# Substitutions in a minibinder against a ferredoxin family protein

The target was a ferredoxin family protein.

Target sequence: MSEEKLYAGIPRREIPWYPRINYELCIGCGQCYNFCPHGVYEWDEEKDRPVVVNPYECVIGCVACGKICDQDAISFPKKEEINDLIKRLREKYAHEKGGSGPGG

Starting binder sequence: GIKKIIAAFKKLAEENPDDAKEIYKKAEKEIKKFAKENGLDDEEVEDALAEMMDAMADIVKKKMKKKK

All structures and binding effects described here were computed, and none was measured.

## Round 1: A50K/D58W

A50K/D58W was predicted to have little effect on binding. Both positions lay in the binder's third helix. A50 had rested against target C62, and lysine added contact with G61 but brought its positive charge near target K79. Tryptophan gave up D58's salt bridge to target K67 and found no lasting partner. Either the bridge mattered little or the changes offset each other. The starting sequence remained the working design.

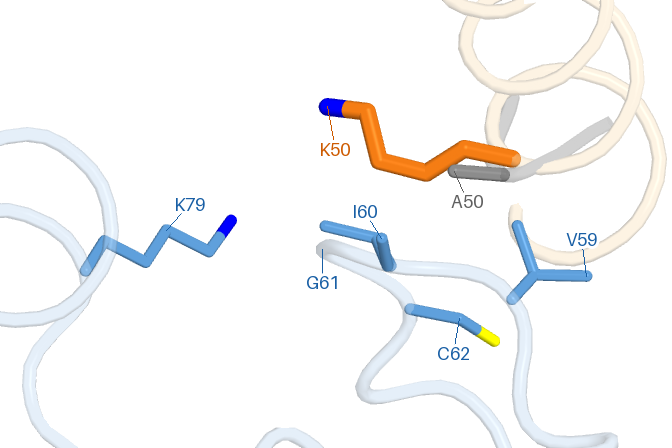
A50K beside target G61, C62 and K79, with the old side chain in gray, the new one in orange and target residues in blue. In every panel, a dashed line is a polar contact in that particular model; a bond that most other predictions lack is treated as absent in the text.

## Round 2: K36A/E43V

Predicted affinity after K36A/E43V stood about level with that of the working design. Binder position 36, in helix 2, was outside the interface. At 43, in helix 3, valine lay against target Y7 as glutamate had, suggesting that this contact needed no charge. Binder E46 gained contact with target I60, while D42 and A57 lost packing against target A8 and F35, respectively. The pair was set aside.

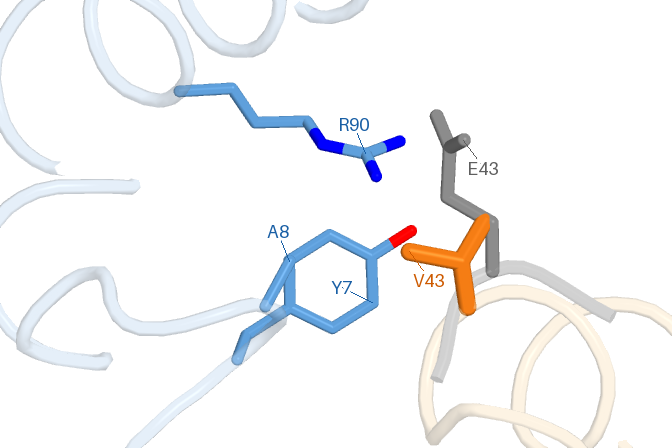
E43V with target Y7, A8 and R90.

## Round 3: K21R/D42Q/A57D

The K21R/D42Q/A57D variant was modelled as a far worse binder than the working design. In helix 2, arginine kept K21's hydrogen bond to the target N34 backbone but lost contact with P37. Glutamine traded D42's hold on target Y7 and A8 for contact with K5. A57 had nestled among target F35, A64 and I68, a nonpolar patch probably ill suited to aspartate's charge. Its F35 contact disappeared, as did binder D58's salt bridge. None was kept.

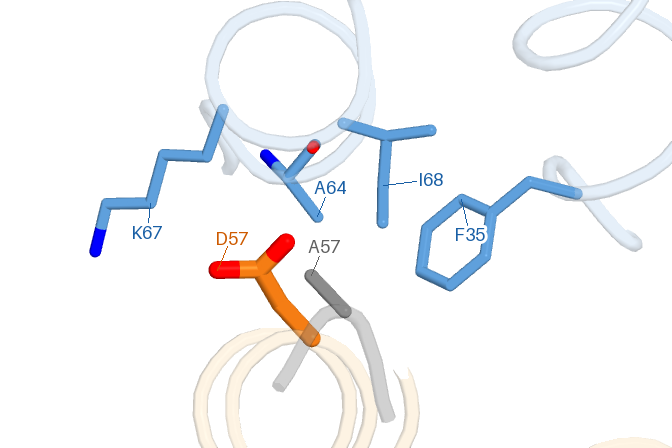
A57D among target F35, A64, K67 and I68.

## Round 4: Y24Q/E28F/D58E

Incorporating Y24Q/E28F/D58E reduced predicted affinity. Y24, in binder helix 2, had lain against the target's P37–H38 loop and hydrogen-bonded to H38. Glutamine contacted F35 and P37 instead. Phenylalanine at 28 reached both loop residues, where glutamate had only grazed H38, but could not replace a hydrogen bond. Binder E58 scarcely reached target K67, and K21 lost its bond to target N34. The working design stayed unchanged.

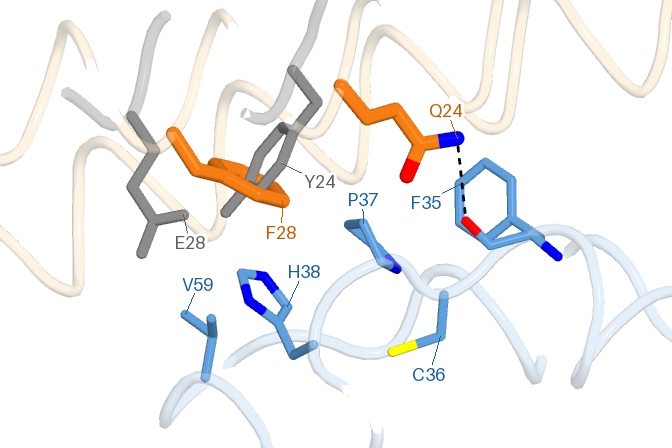
Y24Q and E28F near target F35, P37 and H38.

## Round 5: K21V/E46Y/A57L

After K21V/E46Y/A57L, the binder showed a loss in computed affinity. The short valine lost K21's bond to target N34 and only brushed P37. In helix 3, tyrosine covered target Y7, V59 and I60 but lacked E46's hydrogen bond to the I60 backbone. Leucine kept A57's contacts and added target K67, whose salt bridge with binder D58 broke. The extra nonpolar contact apparently did not repay the lost polar links, and the set was dropped.

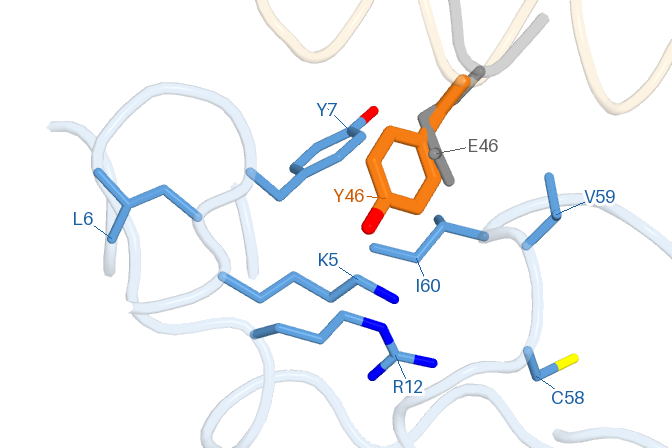
E46Y beside target Y7, V59 and I60.

## Round 6: Y24P/E28Q/D58Y

Y24P/E28Q/D58Y was predicted to weaken binding. Proline, which tends to disrupt helices, touched target F35 and P37 but not H38. Binder Q28 took over hydrogen bonding to H38, while K21 lost its N34 bond and P37 contact. Tyrosine at 58 abandoned target K67, although binder K61 gained a salt bridge to target D70. These replacement links seemed insufficient, and nothing was carried forward.

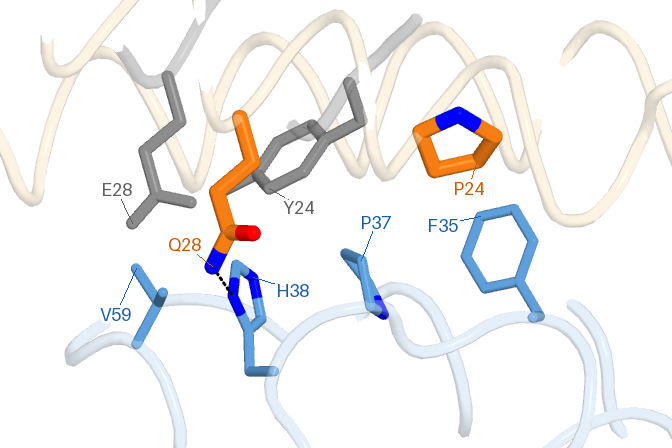
Y24P and E28Q near target F35, P37 and H38.

## Round 7: L49V/D58W

Computed affinity after L49V/D58W fell below that of the working design. Binder position 49, in helix 3, still touched target V59. Tryptophan again removed the bridge to target K67, and binder K61 paired with target D70. Because D58W had been tolerated alongside A50K, suspicion fell on valine, which is shorter than leucine and less comfortable in a helix, though it was not tested alone. Both were discarded.

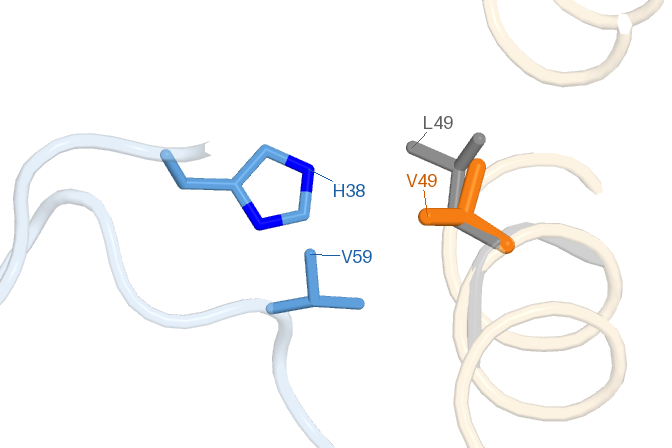
L49V with target H38 and V59.

## Round 8: Y24H/E43D/V60P

The Y24H/E43D/V60P variant was a worse binder than the working design in the predictions. Histidine met target F35 and P37 but lost Y24's link to H38. Aspartate at 43 gained a hydrogen bond to target Y7 and a salt bridge to R90. Binder V60 had leaned on target F35 and I68, whereas proline held neither and may have distorted helix 3. The losses apparently outweighed the gains, and the variant was dropped.

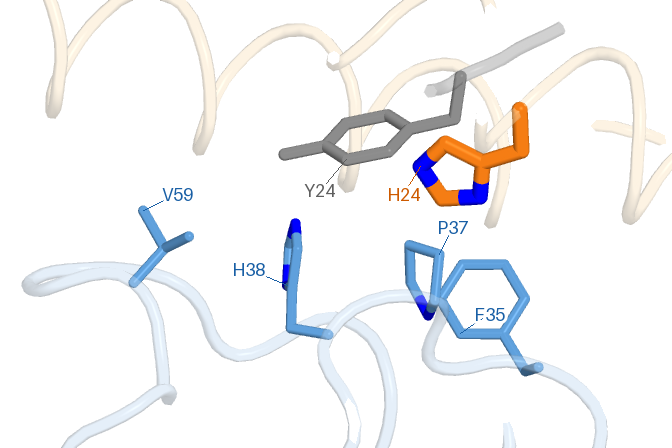
Y24H near target F35, P37 and H38.

## Round 9: D42M/M53V

Incorporating D42M/M53V was expected to reduce affinity. Methionine at 42 merely skimmed target L6, Y7 and A8, without aspartate's bond to the A8 backbone. M53, midway along binder helix 3, had spanned target F35, P37, H38, C62 and A64, but valine reached only F35 and C62. This broad site probably needed a long, flexible side chain. Neither substitution was retained.

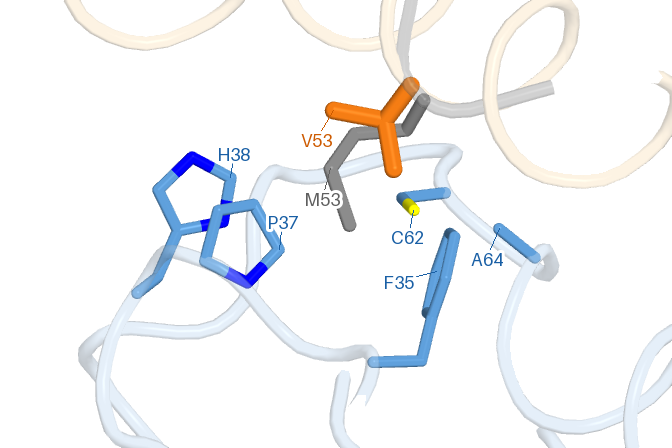
M53V among target F35, P37, H38, C62 and A64.

## Round 10: A13M/K36R

After A13M/K36R, the binder showed a predicted gain in affinity. Neither position 13, in helix 1, nor position 36, in helix 2, made lasting contact with the target before or after, so the contacts did not explain the result. An effect on the binder's own fold was possible. This variant became the working design.

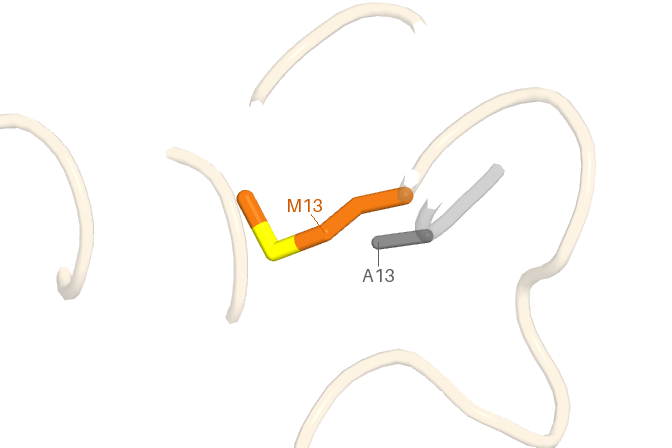
A13M, with no target residue close enough to be drawn.

## Round 11: K32R/E43V/K63H

K32R/E43V/K63H improved modelled binding. Binder positions 32, in helix 2, and 63, in helix 3, stayed clear of the target. In the working design, E43 had formed a salt bridge with target R90, and valine surrendered it while keeping contact with Y7. E43V had also appeared in the neutral round 2, and the contacts offered no clear reason for this gain. All three substitutions joined the working design.

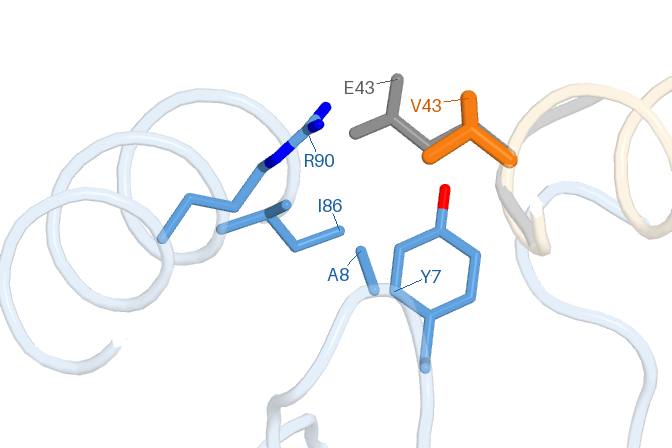
E43V with target Y7, A8, I86 and R90.

## Round 12: K25R/K66R

Expected affinity after K25R/K66R was roughly level with that of the working design. K25, in binder helix 2, had rested on target P37, which arginine only grazed. Position 66, near the end of helix 3, remained out of contact. Both substitutions preserved charge, and the K25 contact seemed peripheral. The lysines stayed.

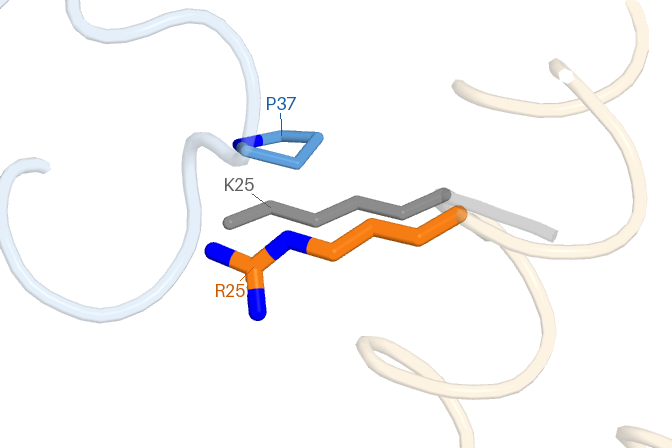
K25R beside target P37.

## Round 13: E46L/M56V/V60F

The E46L/M56V/V60F variant was predicted to bind far worse than the working design. Leucine at 46 kept target Y7 but lost V59, I60 and the backbone hydrogen bond. Further along helix 3, valine held target F35 but not P37, both of which M56 had covered. Phenylalanine at 60 kept I68 but lost F35, as did binder A57. The fit around F35 appeared to depend on shape as well as hydrophobicity. The set was discarded.

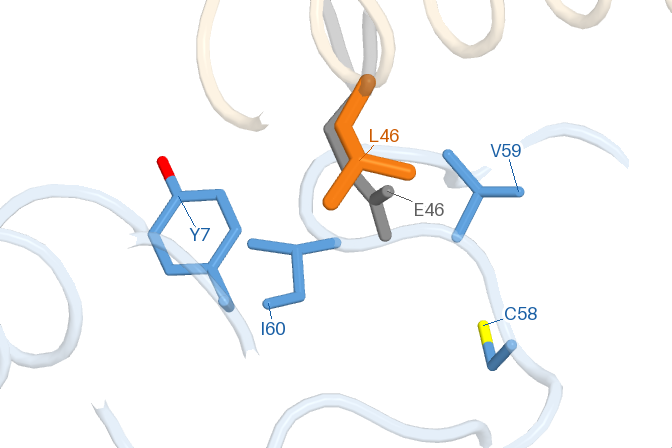
E46L near target Y7, V59 and I60.

## Round 14: Y24V/D58W

Incorporating Y24V/D58W sharply reduced computed affinity. Valine touched target F35 and P37 without reaching H38, and W58 again left K67 unbridged. Binder E28 picked up a hydrogen bond to target H38, but K21 lost its bond to N34 and M56 its contact with P37. Given the earlier tolerance of D58W, losing the tyrosine was the likelier cause. Neither was kept.

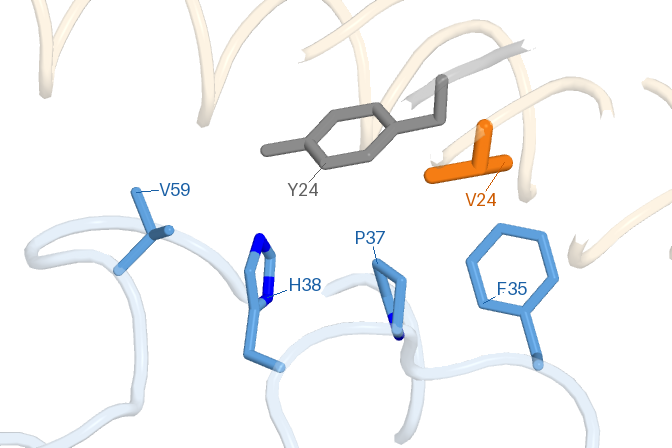
Y24V near target F35, P37 and H38.

## Round 15: D41A/M53W/M56L

After D41A/M53W/M56L, the binder showed a large loss in predicted affinity. The complex could not be modelled reliably, so the new contacts were unknown. D41, in a binder loop, had been outside the interface, whereas both methionines had met target F35 and P37. Tryptophan may have been too bulky for M53's site, but this was conjecture. The working design stood.

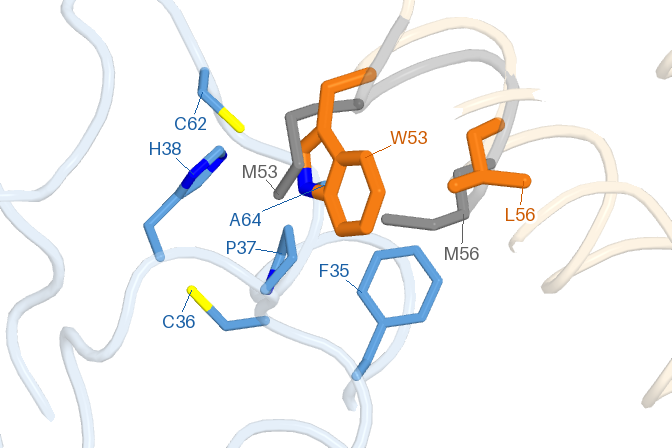
M53W and M56L with target F35, P37, H38, C62 and A64.

## Round 16: D42N/A57M

D42N/A57M weakened binding in the model. Asparagine preserved D42's contacts with target Y7 and A8 and added a hydrogen bond to the L6 backbone. Methionine at 57 extended to target K67, while binder D58 lost its salt bridge and V60 its contact with target I68. Aspartate and leucine at 57 had also coincided with a broken bridge, suggesting that larger residues crowded this site. The pair was dropped.

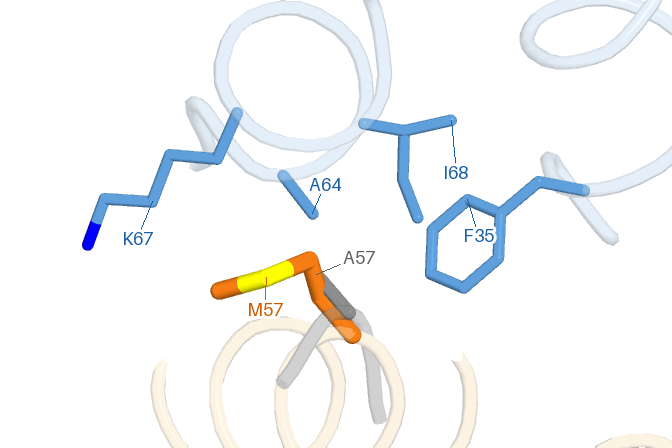
A57M among target F35, A64, K67 and I68.

## Round 17: E46Q/M53K/M64K

Predicted affinity after E46Q/M53K/M64K stood far below that of the working design. Glutamine at 46 kept the hydrogen bond to target I60. Lysine at 64, late in helix 3, gained polar links to target Q31 and D70, where methionine had no stable contact. Lysine at 53, however, held only target H38 and C62, losing F35, P37 and A64. Placing a charge in this largely nonpolar site was the most plausible cost. None was adopted.

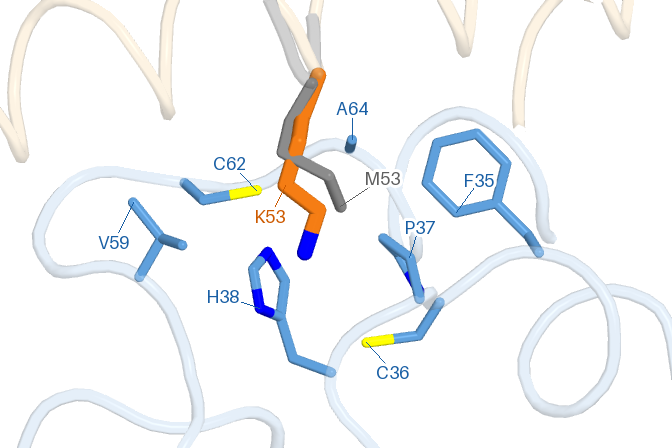
M53K among target F35, P37, H38, C62 and A64.

## Round 18: K21L/Y24F/E28Q

The K21L/Y24F/E28Q variant was computed to be a worse binder than the working design. Leucine still met target P37 but could not replace K21's bond to N34. Phenylalanine kept Y24's packing against target P37 and H38 but lacked the hydroxyl for hydrogen bonding, and binder Q28 only skimmed H38. Preserving nonpolar contact without these bonds seemed insufficient, and the variant was set aside.

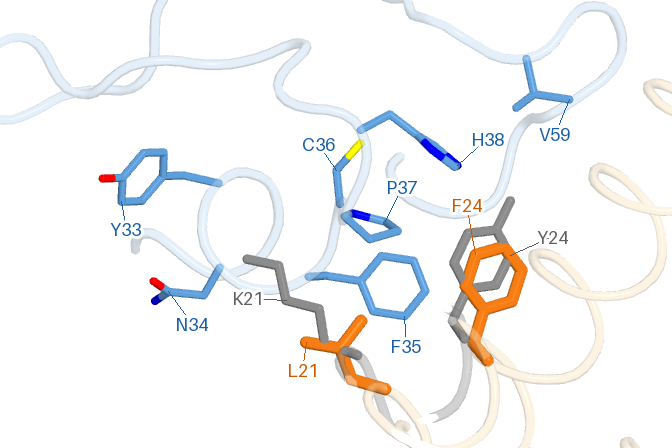
K21L and Y24F near target N34, P37 and H38.

## Round 19: K21M/L49D/V60G

Incorporating K21M/L49D/V60G greatly reduced expected affinity. Methionine kept K21's contact with target P37 but lost the N34 bond. Aspartate at 49 put a charge against the nonpolar target V59. Glycine removed V60's contacts with target F35 and I68 and may have loosened helix 3. Binder K25 and M56 also lost target P37. Any of these could have contributed, and none was kept.

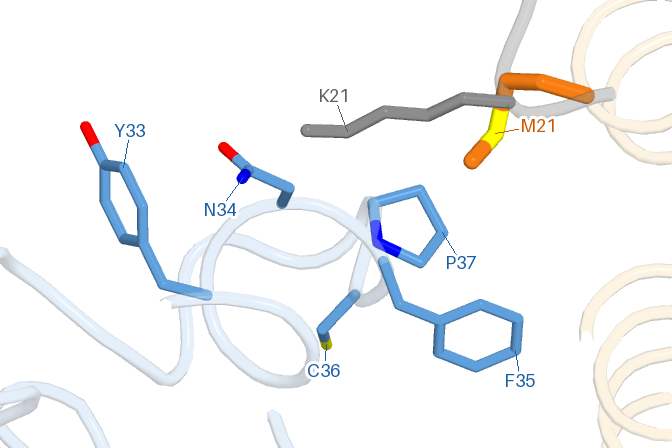
K21M near target N34 and P37.

## The final design

The best design was that of round 11, carrying A13M/K32R/K36R/E43V/K63H. It was predicted to bind better than the start, with a confidently modelled interface.

Final binder sequence: GIKKIIAAFKKLMEENPDDAKEIYKKAEKEIRKFARENGLDDVEVEDALAEMMDAMADIVKKHMKKKK

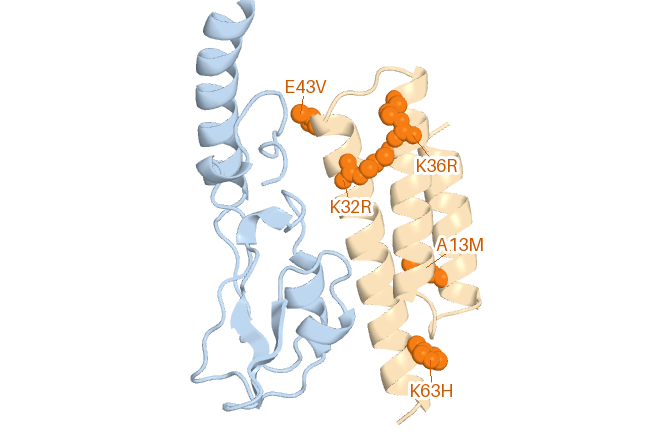
The final complex, with the target in pale blue, the binder in pale orange and side chains differing from the start as orange spheres.

## What this target wants from a binder

The predictions favored a close-fitting nonpolar core on binder helix 3: flexible methionines at 53 and 56 over target F35 and P37, a small alanine at 57 and valine at 60 against F35 and I68, and leucine at 49 against V59.

Around that core, they favored side chains able to hydrogen-bond: binder Y24 to target H38, and K21, D42 and E46 to the backbones of target N34, A8 and I60, respectively. Binder D54, D58 and K61 formed salt bridges with target K67 and D70, although D58 was replaceable in one setting. Position 43 accepted valine against target Y7.

The predictions disfavored variants with charge at 49, 53 or 57, extra bulk at 53, 57 or 60, shorter side chains at 49 or 53, proline or glycine at 60, or any tested replacement of Y24. Because substitutions always came in groups, these preferences remained inferences. The predicted gains came from sets that left the core intact and mostly changed positions away from the target.